# Antibody variants against a winged helix-turn-helix regulator

The target is a winged helix-turn-helix transcriptional regulator from Desulfitobacteriaceae.

Target sequence: MITEDSKIIYKHMMTFMGLFHEKFVQPFRSELAPHSNLKKNHFKIINILFIEKTLTLTEISKALDIEKGSLTSLIDNLVEREMVIRSNDPNDRRKQLISLSPKGQEEMVRIIDFYIDKMSEYLERFEREEVKEFRSNLEKSVDFLKKL

Starting antibody Fv, numbered sequentially along each chain: VH: QVQLPESGPRLVKPSETLSLTCSVSGESINRGYVEWTWIRQHPGKGLEWIGNINYRGHTIYSPSLKTRLTISIDTSKNQFYLRLNSATAADTAVYYCARVGVVPTFGGFPGDRTVVWGQGTTVTVSS VL: DIVMTQSPLSLPVTPGEPASISCRSSQSGPKSKYFSPFDWYLQKPGQSPQLLIYLASFRASGVPDRFSGSGSGTYFTLKISRVEAEDVGVYYCMQEIQHIPTFGQGTKVEIK

The predicted pose of the binder on its target:
Amino acid sequence: MITEDSKIIYKHMMTFMGLFHEKFVQPFRSELAPHSNLKKNHFKIINILFIEKTLTLTEISKALDIEKGSLTSLIDNLVEREMVIRSNDPNDRRKQLISLSPKGQEEMVRIIDFYIDKMSEYLERFEREEVKEFRSNLEKSVDFLKKL
Amino acid sequence: QVQLPESGPRLVKPSETLSLTCSVSGESINRGYVEWTWIRQHPGKGLEWIGNINYRGHTIYSPSLKTRLTISIDTSKNQFYLRLNSATAADTAVYYCARVGVVPTFGGFPGDRTVVWGQGTTVTVSS
Amino acid sequence: DIVMTQSPLSLPVTPGEPASISCRSSQSGPKSKYFSPFDWYLQKPGQSPQLLIYLASFRASGVPDRFSGSGSGTYFTLKISRVEAEDVGVYYCMQEIQHIPTFGQGTKVEIK
């Protein structure tokens, strides 16, 4: 009984992720990403730094599952492009602290605006009440997952 | 669920060190996406952010307090700490600890912001 | 330091009426069509502060629909569409443009 619910919930979550990728991630890659000088892993780094503000190289490597050698090269490139700032941890000189620059923050804002604009495009043809119901259902689902 | 009681001496003499403990219950302090934060409120005045620390020990300090300020964390005790050296009467305030977090999201879009405050403890700096 | 200036500092209200509080930042944040790194907090009498609005316009979990935030650049507004008695307290805006938050002075909202 609980196993049947688990199976159905998992299927819907995987389907939701697939649809999000098709409707949002693919257009981002085709419409916005080619106009930047940034690669896929650069965007991943910028994203996590926007949320976490400051991370060590080791923390980024673990969170994004990027090998440290490759990550060092990516971070060096982002510093050269003035997208991130590197500093030393005053409590542990062996640790490098990585954060977004003002330019990196602006790029992240551009990405988020793109996603919201894309959602607005999709929602234009739907009735307002249907959109409100979808918003409410998402809210309930997110609230449930926060309990886990 | 998450609670953050503040504790420590309520009276501190001038030039001594103000020391406070925030004890976190209902959640492990050893987690990402949270800034374990100190904020104070001076008598009859507004809020002043002091600084924060994450579970790995990385700190950010208010520039006005930086030279006197140490924030530290002990994940095994589920606690984080405030030390403010060379206390003066200007440091008299209600001190709050807070859990400032964001729900992680896929793709870097900002998640729900969550902030839980302790109930506050009054510290008086007076001879 | 980025200075946040609130207006008004005192706001007497009648329950059922709308209320509006503004906040001006000495510096602009990153340009966005939809959000900025500005929060609103409420401290009810005898309580710790609580988050109302984050990123200028997103309501925190559990915050009633009568609260809304808006603004961009250096000017931000918190609106309460119909004030209730439980809404009294001190409202603070806060910026996080450069990772070091600063608060406005507070706006005391109280019943006339």

Every structure and effect described here is a computed prediction, with no binding measurements behind it.

## Light-chain CDR-L1 and heavy-chain CDR-H3

Light-chain Tyr34 packs against target Asp113, Ile116 and Asp117, and hydrogen-bonds to Asp117. Is Tyr34Leu a neutral swap?

Prediction: No, it is detrimental relative to the starting baseline. Leucine touches target Ile112 and Ile116 but neither aspartate. Heavy-chain Phe109 gains contact with target Tyr115, yet the added packing apparently cannot replace the polar interaction.

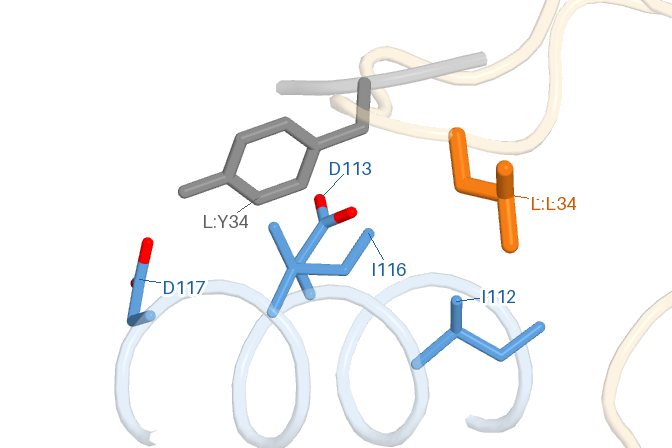
Light-chain Tyr34Leu, old side chain gray and new one orange, with target Ile112, Asp113, Ile116 and Asp117 in blue. Only one of the repeated predictions is pictured each time, with dashes for its possible hydrogen bonds; a bond that most other predictions lack is treated as absent in the text.

What happens to affinity when light-chain Tyr34Met replaces the same ring and its hydrogen bond?

Prediction: Affinity falls. Methionine keeps only target Ile116, though heavy-chain Phe109 again reaches target Tyr115. Flexibility probably helps little when the side chain has no donor for the aspartates.

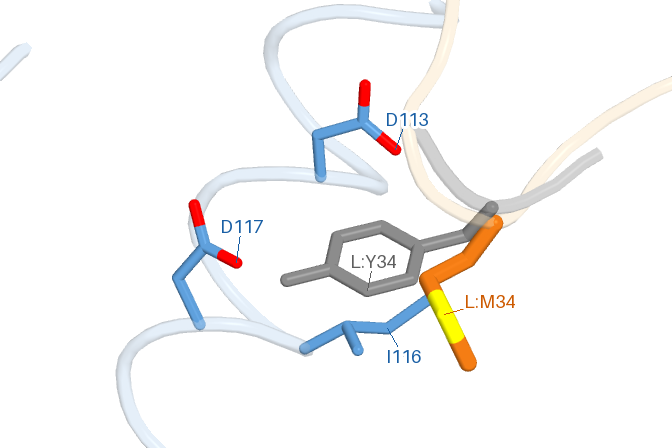
Light-chain Tyr34Met with target Asp113, Ile116 and Asp117.

Another variant combines heavy-chain Thr105Tyr and Phe109Gln with light-chain Lys31Tyr and Tyr34Asp. Besides Tyr34's contacts, Phe109 rests on target Ile112, while Thr105 and Lys31 graze target Ile51 and Val109, respectively. Might it bind more poorly?

Prediction: Yes, far more poorly, and no reliable bound structure emerges. Placing an acid near the target's aspartates and removing a hydrophobic contact are plausible causes, but neither is isolated.

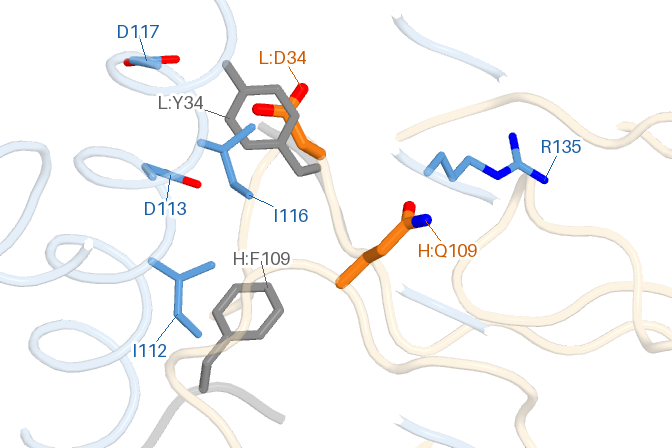
Light-chain Tyr34Asp and heavy-chain Phe109Gln with target Ile112, Asp113, Ile116, Asp117 and Arg135.

Does light-chain Tyr34Gln, putting an amide where the ring meets target Asp113, Ile116 and Asp117, leave binding better or worse?

Prediction: Worse. Glutamine touches only target Ile116, and neighboring light-chain Lys33 loses its backbone hydrogen bond to target Asp113 and its salt bridge to Asp117. A new backbone bond from heavy-chain Gly108 to target Asn47 does not make up the difference. Polarity alone seems insufficient without the right reach and geometry.

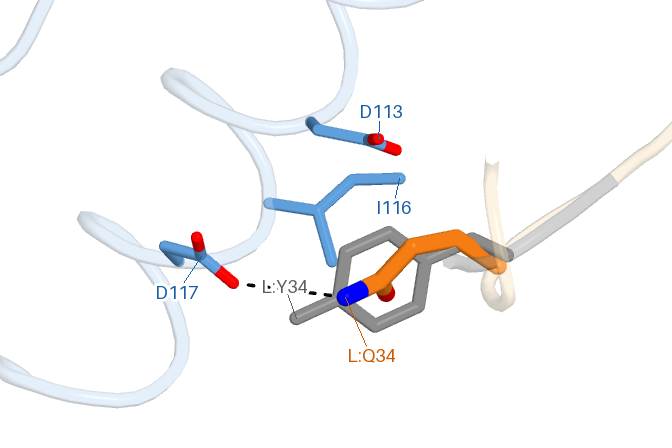
Light-chain Tyr34Gln with target Asp113, Ile116 and Asp117.

Light-chain Ser32 hydrogen-bonds to target Asp113. Does the Ser32Leu variant gain or lose affinity?

Prediction: It loses affinity. Leucine packs on target Val109, while light-chain Phe35 shifts from that residue to target Ile116. The hydroxyl's bond is probably worth more than this rearranged packing.

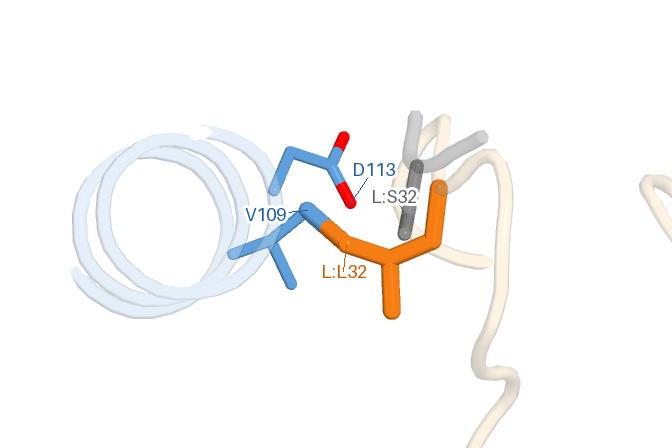
Light-chain Ser32Leu with target Val109 and Asp113.

## Heavy-chain CDR-H2

Heavy-chain His58 lies against target Thr54 and Leu97. Is His58Ile neutral for binding?

Prediction: Yes, roughly neutral, so the baseline keeps histidine. Isoleucine holds target Leu97 but not Thr54, and heavy-chain Gly108 gains a backbone hydrogen bond to target Asn47. Nonpolar packing seems an adequate substitute here.

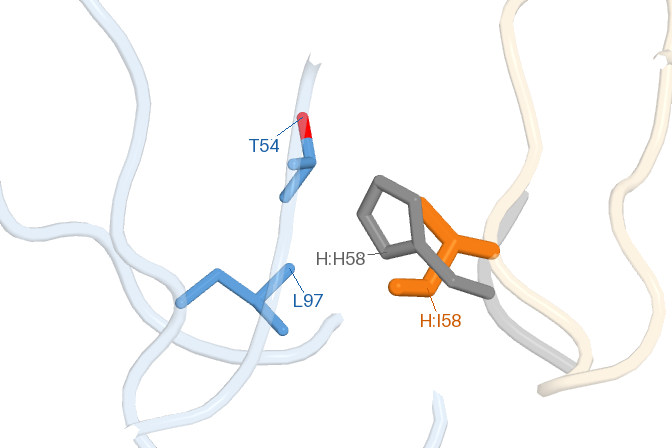
Heavy-chain His58Ile with target Thr54 and Leu97.

## Heavy-chain CDR-H3 and light-chain CDR-L1

Heavy-chain Thr105 brushes target Ile51, and heavy-chain Asp112 forms a salt bridge with target Lys146 while lying near the like-charged Asp143. Light-chain Ser32 and Tyr34 bond to target Asp113 and Asp117. What happens to affinity with heavy-chain Thr105Ile and Asp112Gly plus light-chain Ser32Trp and Tyr34Val?

Prediction: Affinity falls sharply, and the complex cannot be modelled with confidence. Removing several polar partners together is a likely cause, though no single swap can be blamed.

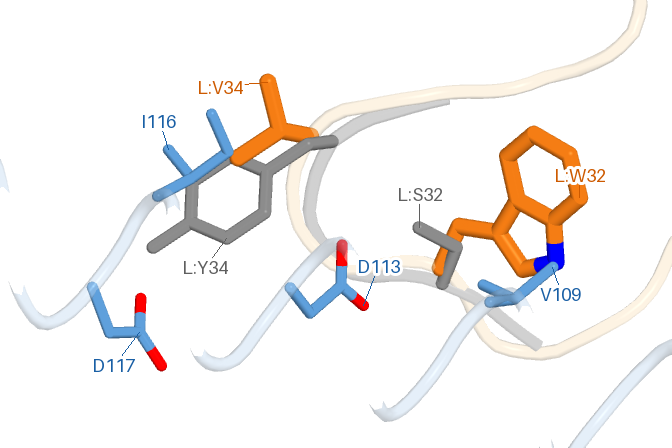
Light-chain Tyr34Val and Ser32Trp with target Val109, Asp113, Ile116 and Asp117.

Heavy-chain Thr114 has no consistent contact with the target. Might the Thr114Glu variant bind more poorly?

Prediction: No, it should bind better, and it becomes the baseline. Glutamate forms a salt bridge with target Lys146, probably because it adds both reach and complementary charge. Heavy-chain Arg56 also gains a salt bridge to target Glu52.

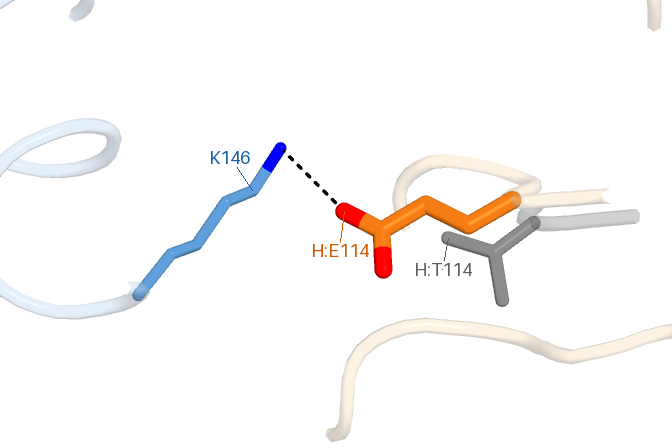
Heavy-chain Thr114Glu with target Lys146.

Light-chain Pro37 also lacks a lasting target contact. Does Pro37Leu leave binding better or worse?

Prediction: Better, and the swap joins the baseline. Leucine makes no steady contact in this model either. Light-chain Gln98 gains packing on target Pro102, while heavy-chain Glu114 loses its salt bridge. These contacts do not clearly explain the gain; removing proline may let the loop settle differently.

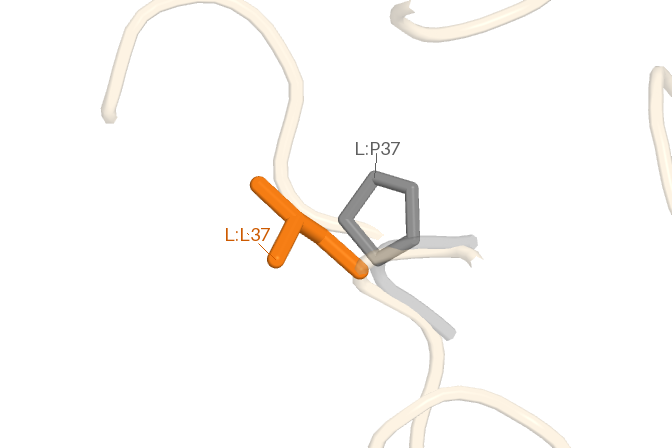
Light-chain Pro37Leu, with no target residue close enough to draw.

Light-chain Tyr34 still spans target Asp113, Ile116 and Asp117. Does the Tyr34Glu variant gain or lose affinity?

Prediction: It loses affinity. Glutamate keeps the contact with target Ile116 but sits near Asp117, likely replacing a hydrogen bond with repulsion.

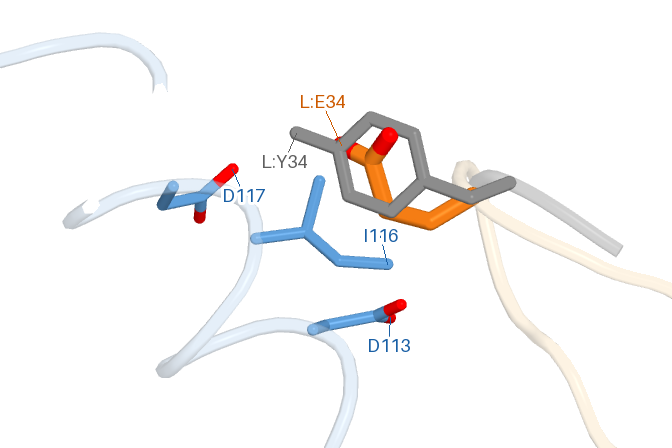
Light-chain Tyr34Glu with target Asp113, Ile116 and Asp117.

Is light-chain Tyr34Arg, which replaces those same tyrosine contacts with a positive side chain, a neutral swap?

Prediction: Yes, about neutral, and tyrosine stays. Arginine packs on target Asp113 and Ile116 and forms salt bridges with both aspartates. Among other shifts, heavy-chain Glu114 regains target Lys146, but heavy-chain Phe109 leaves target Ile112, and light-chain Pro30 and Phe35 leave target Val109. Better charge pairing may be offset by lost packing.

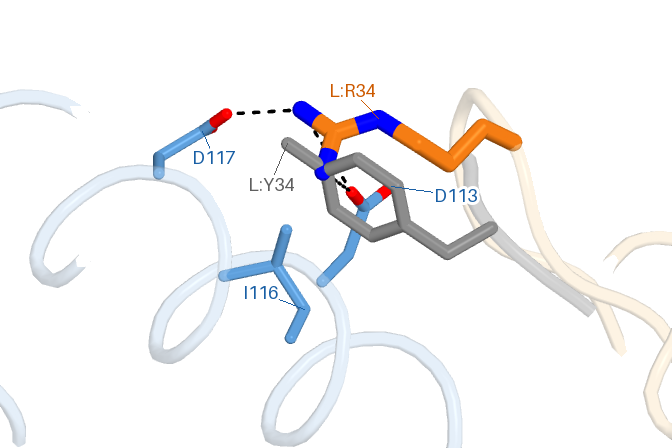
Light-chain Tyr34Arg with target Asp113, Ile116 and Asp117.

## Loops across both chains

Heavy-chain Glu35 forms a salt bridge with target Lys53. Heavy-chain Arg56 forms one with target Glu59 and touches Leu55, while heavy-chain Arg113 has no steady partner. Light-chain Phe35 covers target Val109 and Ile112. What happens to affinity with heavy-chain Glu35Gln, Arg56Lys and Arg113Lys plus light-chain Phe35Leu?

Prediction: Affinity rises, and all four swaps enter the baseline. Heavy-chain Gln35 packs on target Lys53 and hydrogen-bonds to the backbone of Ile51 and Glu52. Heavy-chain Lys56 keeps its packing without the salt bridge, Lys113 makes no steady contact, and light-chain Leu35 retains only target Ile112.

Heavy-chain Tyr33 and Asn54 also gain hydrogen bonds around target Glu52 and Thr54. This network may outweigh the lost salt bridges and packing, but the credit belongs to the combination.

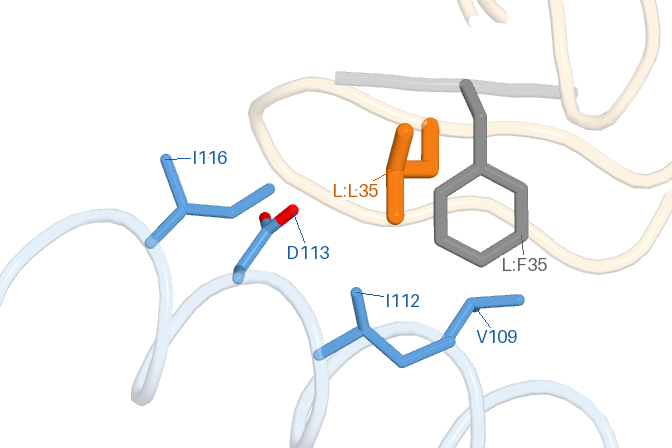
Light-chain Phe35Leu with target Val109, Ile112, Asp113 and Ile116.

Heavy-chain Gly108 skims target Asn47. Light-chain Tyr34 holds the target's aspartates, Phe58 packs on target Ile112 and Ile116, and Ser61 grazes target Asp143 and Lys146. Might heavy-chain Gly108Asn with light-chain Tyr34Leu, Phe58Leu and Ser61Asp bind more poorly?

Prediction: No, binding should be similar, and the baseline stands. Heavy-chain Asn108 reaches target Phe43. Light-chain Leu34 keeps target Asp113 but loses Ile116 and Asp117, and light-chain Leu58 keeps only target Ile116. Light-chain Asp61, though near target Asp143, pairs with Lys146 as heavy-chain Asp112 loses that bridge. Since Tyr34Leu alone is predicted to weaken binding, the other swaps or the newer baseline may compensate.

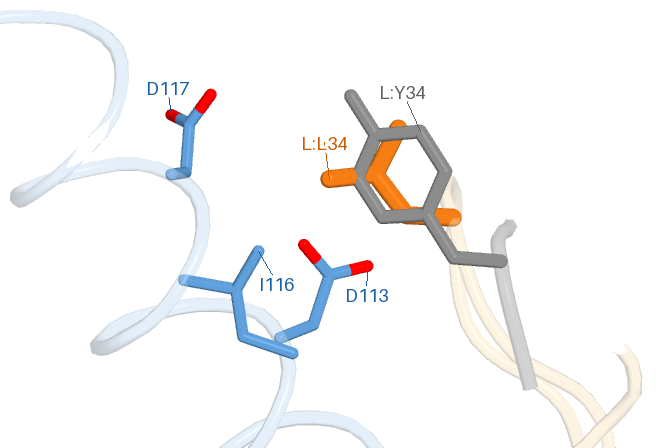
Light-chain Tyr34Leu with target Asp113, Ile116 and Asp117.

Heavy-chain Tyr55 rests on target Glu52, and light-chain Leu37 now packs on target Phe50 and Gln105. Light-chain Lys31 lightly touches target Glu106 and Val109, as Gln98 does target Pro102 and Gln105. Does heavy-chain Tyr55Pro with light-chain Lys31Gln, Leu37Pro and Gln98Leu leave binding better or worse?

Prediction: Worse, so none is kept. Heavy-chain Pro55 only grazes target Glu52. In the light chain, Pro37 has no steady contact, Gln31 remains peripheral and Leu98 packs on target Pro102, while His99 loses its bond to the backbone of target Leu100. Restoring proline at 37 plausibly contributes, given the earlier predicted gain from removing it.

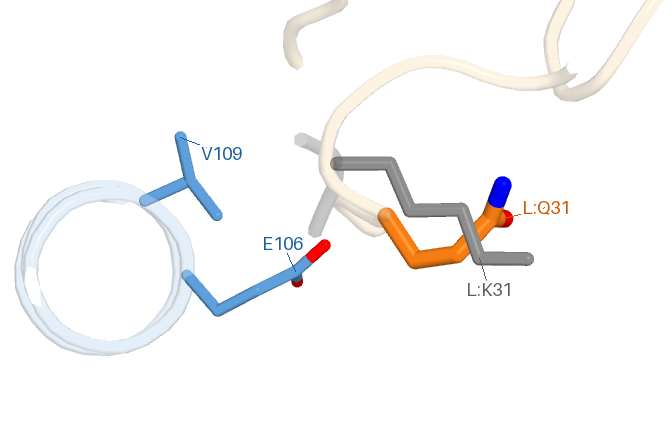
Light-chain Lys31Gln with target Glu106 and Val109.

## The whole interface

The best design carries heavy-chain Glu35Gln, Arg56Lys, Arg113Lys and Thr114Glu with light-chain Phe35Leu and Pro37Leu. Its interface is confidently modelled, and it is predicted to bind far better than the start.

Final sequence: VH: QVQLPESGPRLVKPSETLSLTCSVSGESINRGYVQWTWIRQHPGKGLEWIGNINYKGHTIYSPSLKTRLTISIDTSKNQFYLRLNSATAADTAVYYCARVGVVPTFGGFPGDKEVVWGQGTTVTVSS VL: DIVMTQSPLSLPVTPGEPASISCRSSQSGPKSKYLSLFDWYLQKPGQSPQLLIYLASFRASGVPDRFSGSGSGTYFTLKISRVEAEDVGVYYCMQEIQHIPTFGQGTKVEIK

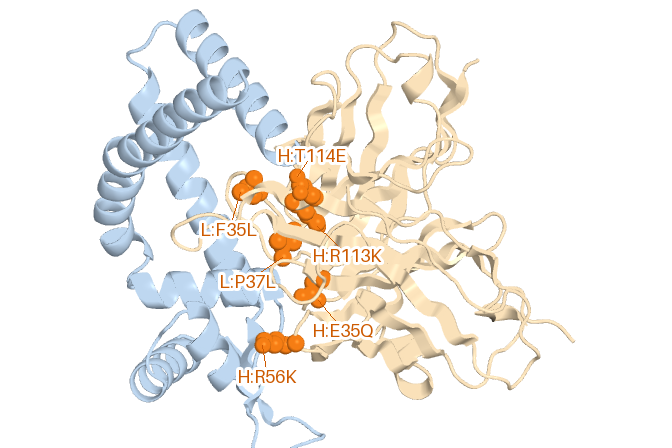
The final complex, target pale blue and binder pale orange, with side chains that differ from the start as orange spheres.

At target Asp113 and Asp117, the predictions favor hydrogen-bond donors: serine at light-chain 32 and a long side chain that also packs at light-chain 34, where tyrosine and arginine perform alike. Nearby, target Ile112, Tyr115 and Ile116 meet nonpolar residues, including light-chain Leu35 and Phe58 and heavy-chain Phe109 and Pro110. Leucine is favored over proline at light-chain 37.

Around target Ile51 to Thr54, the favored arrangement bonds heavy-chain Gln35 and Asn54 to the target backbone, with light-chain Glu96 pairing with target Lys53. Heavy-chain 58 accepts histidine or isoleucine. Target Lys146 suits acidic partners at heavy-chain 112 and 114.

The predictions argue against leucine at light-chain 32, against acidic, aliphatic or amide replacements made alone at light-chain 34, and against stripping several polar contacts at once.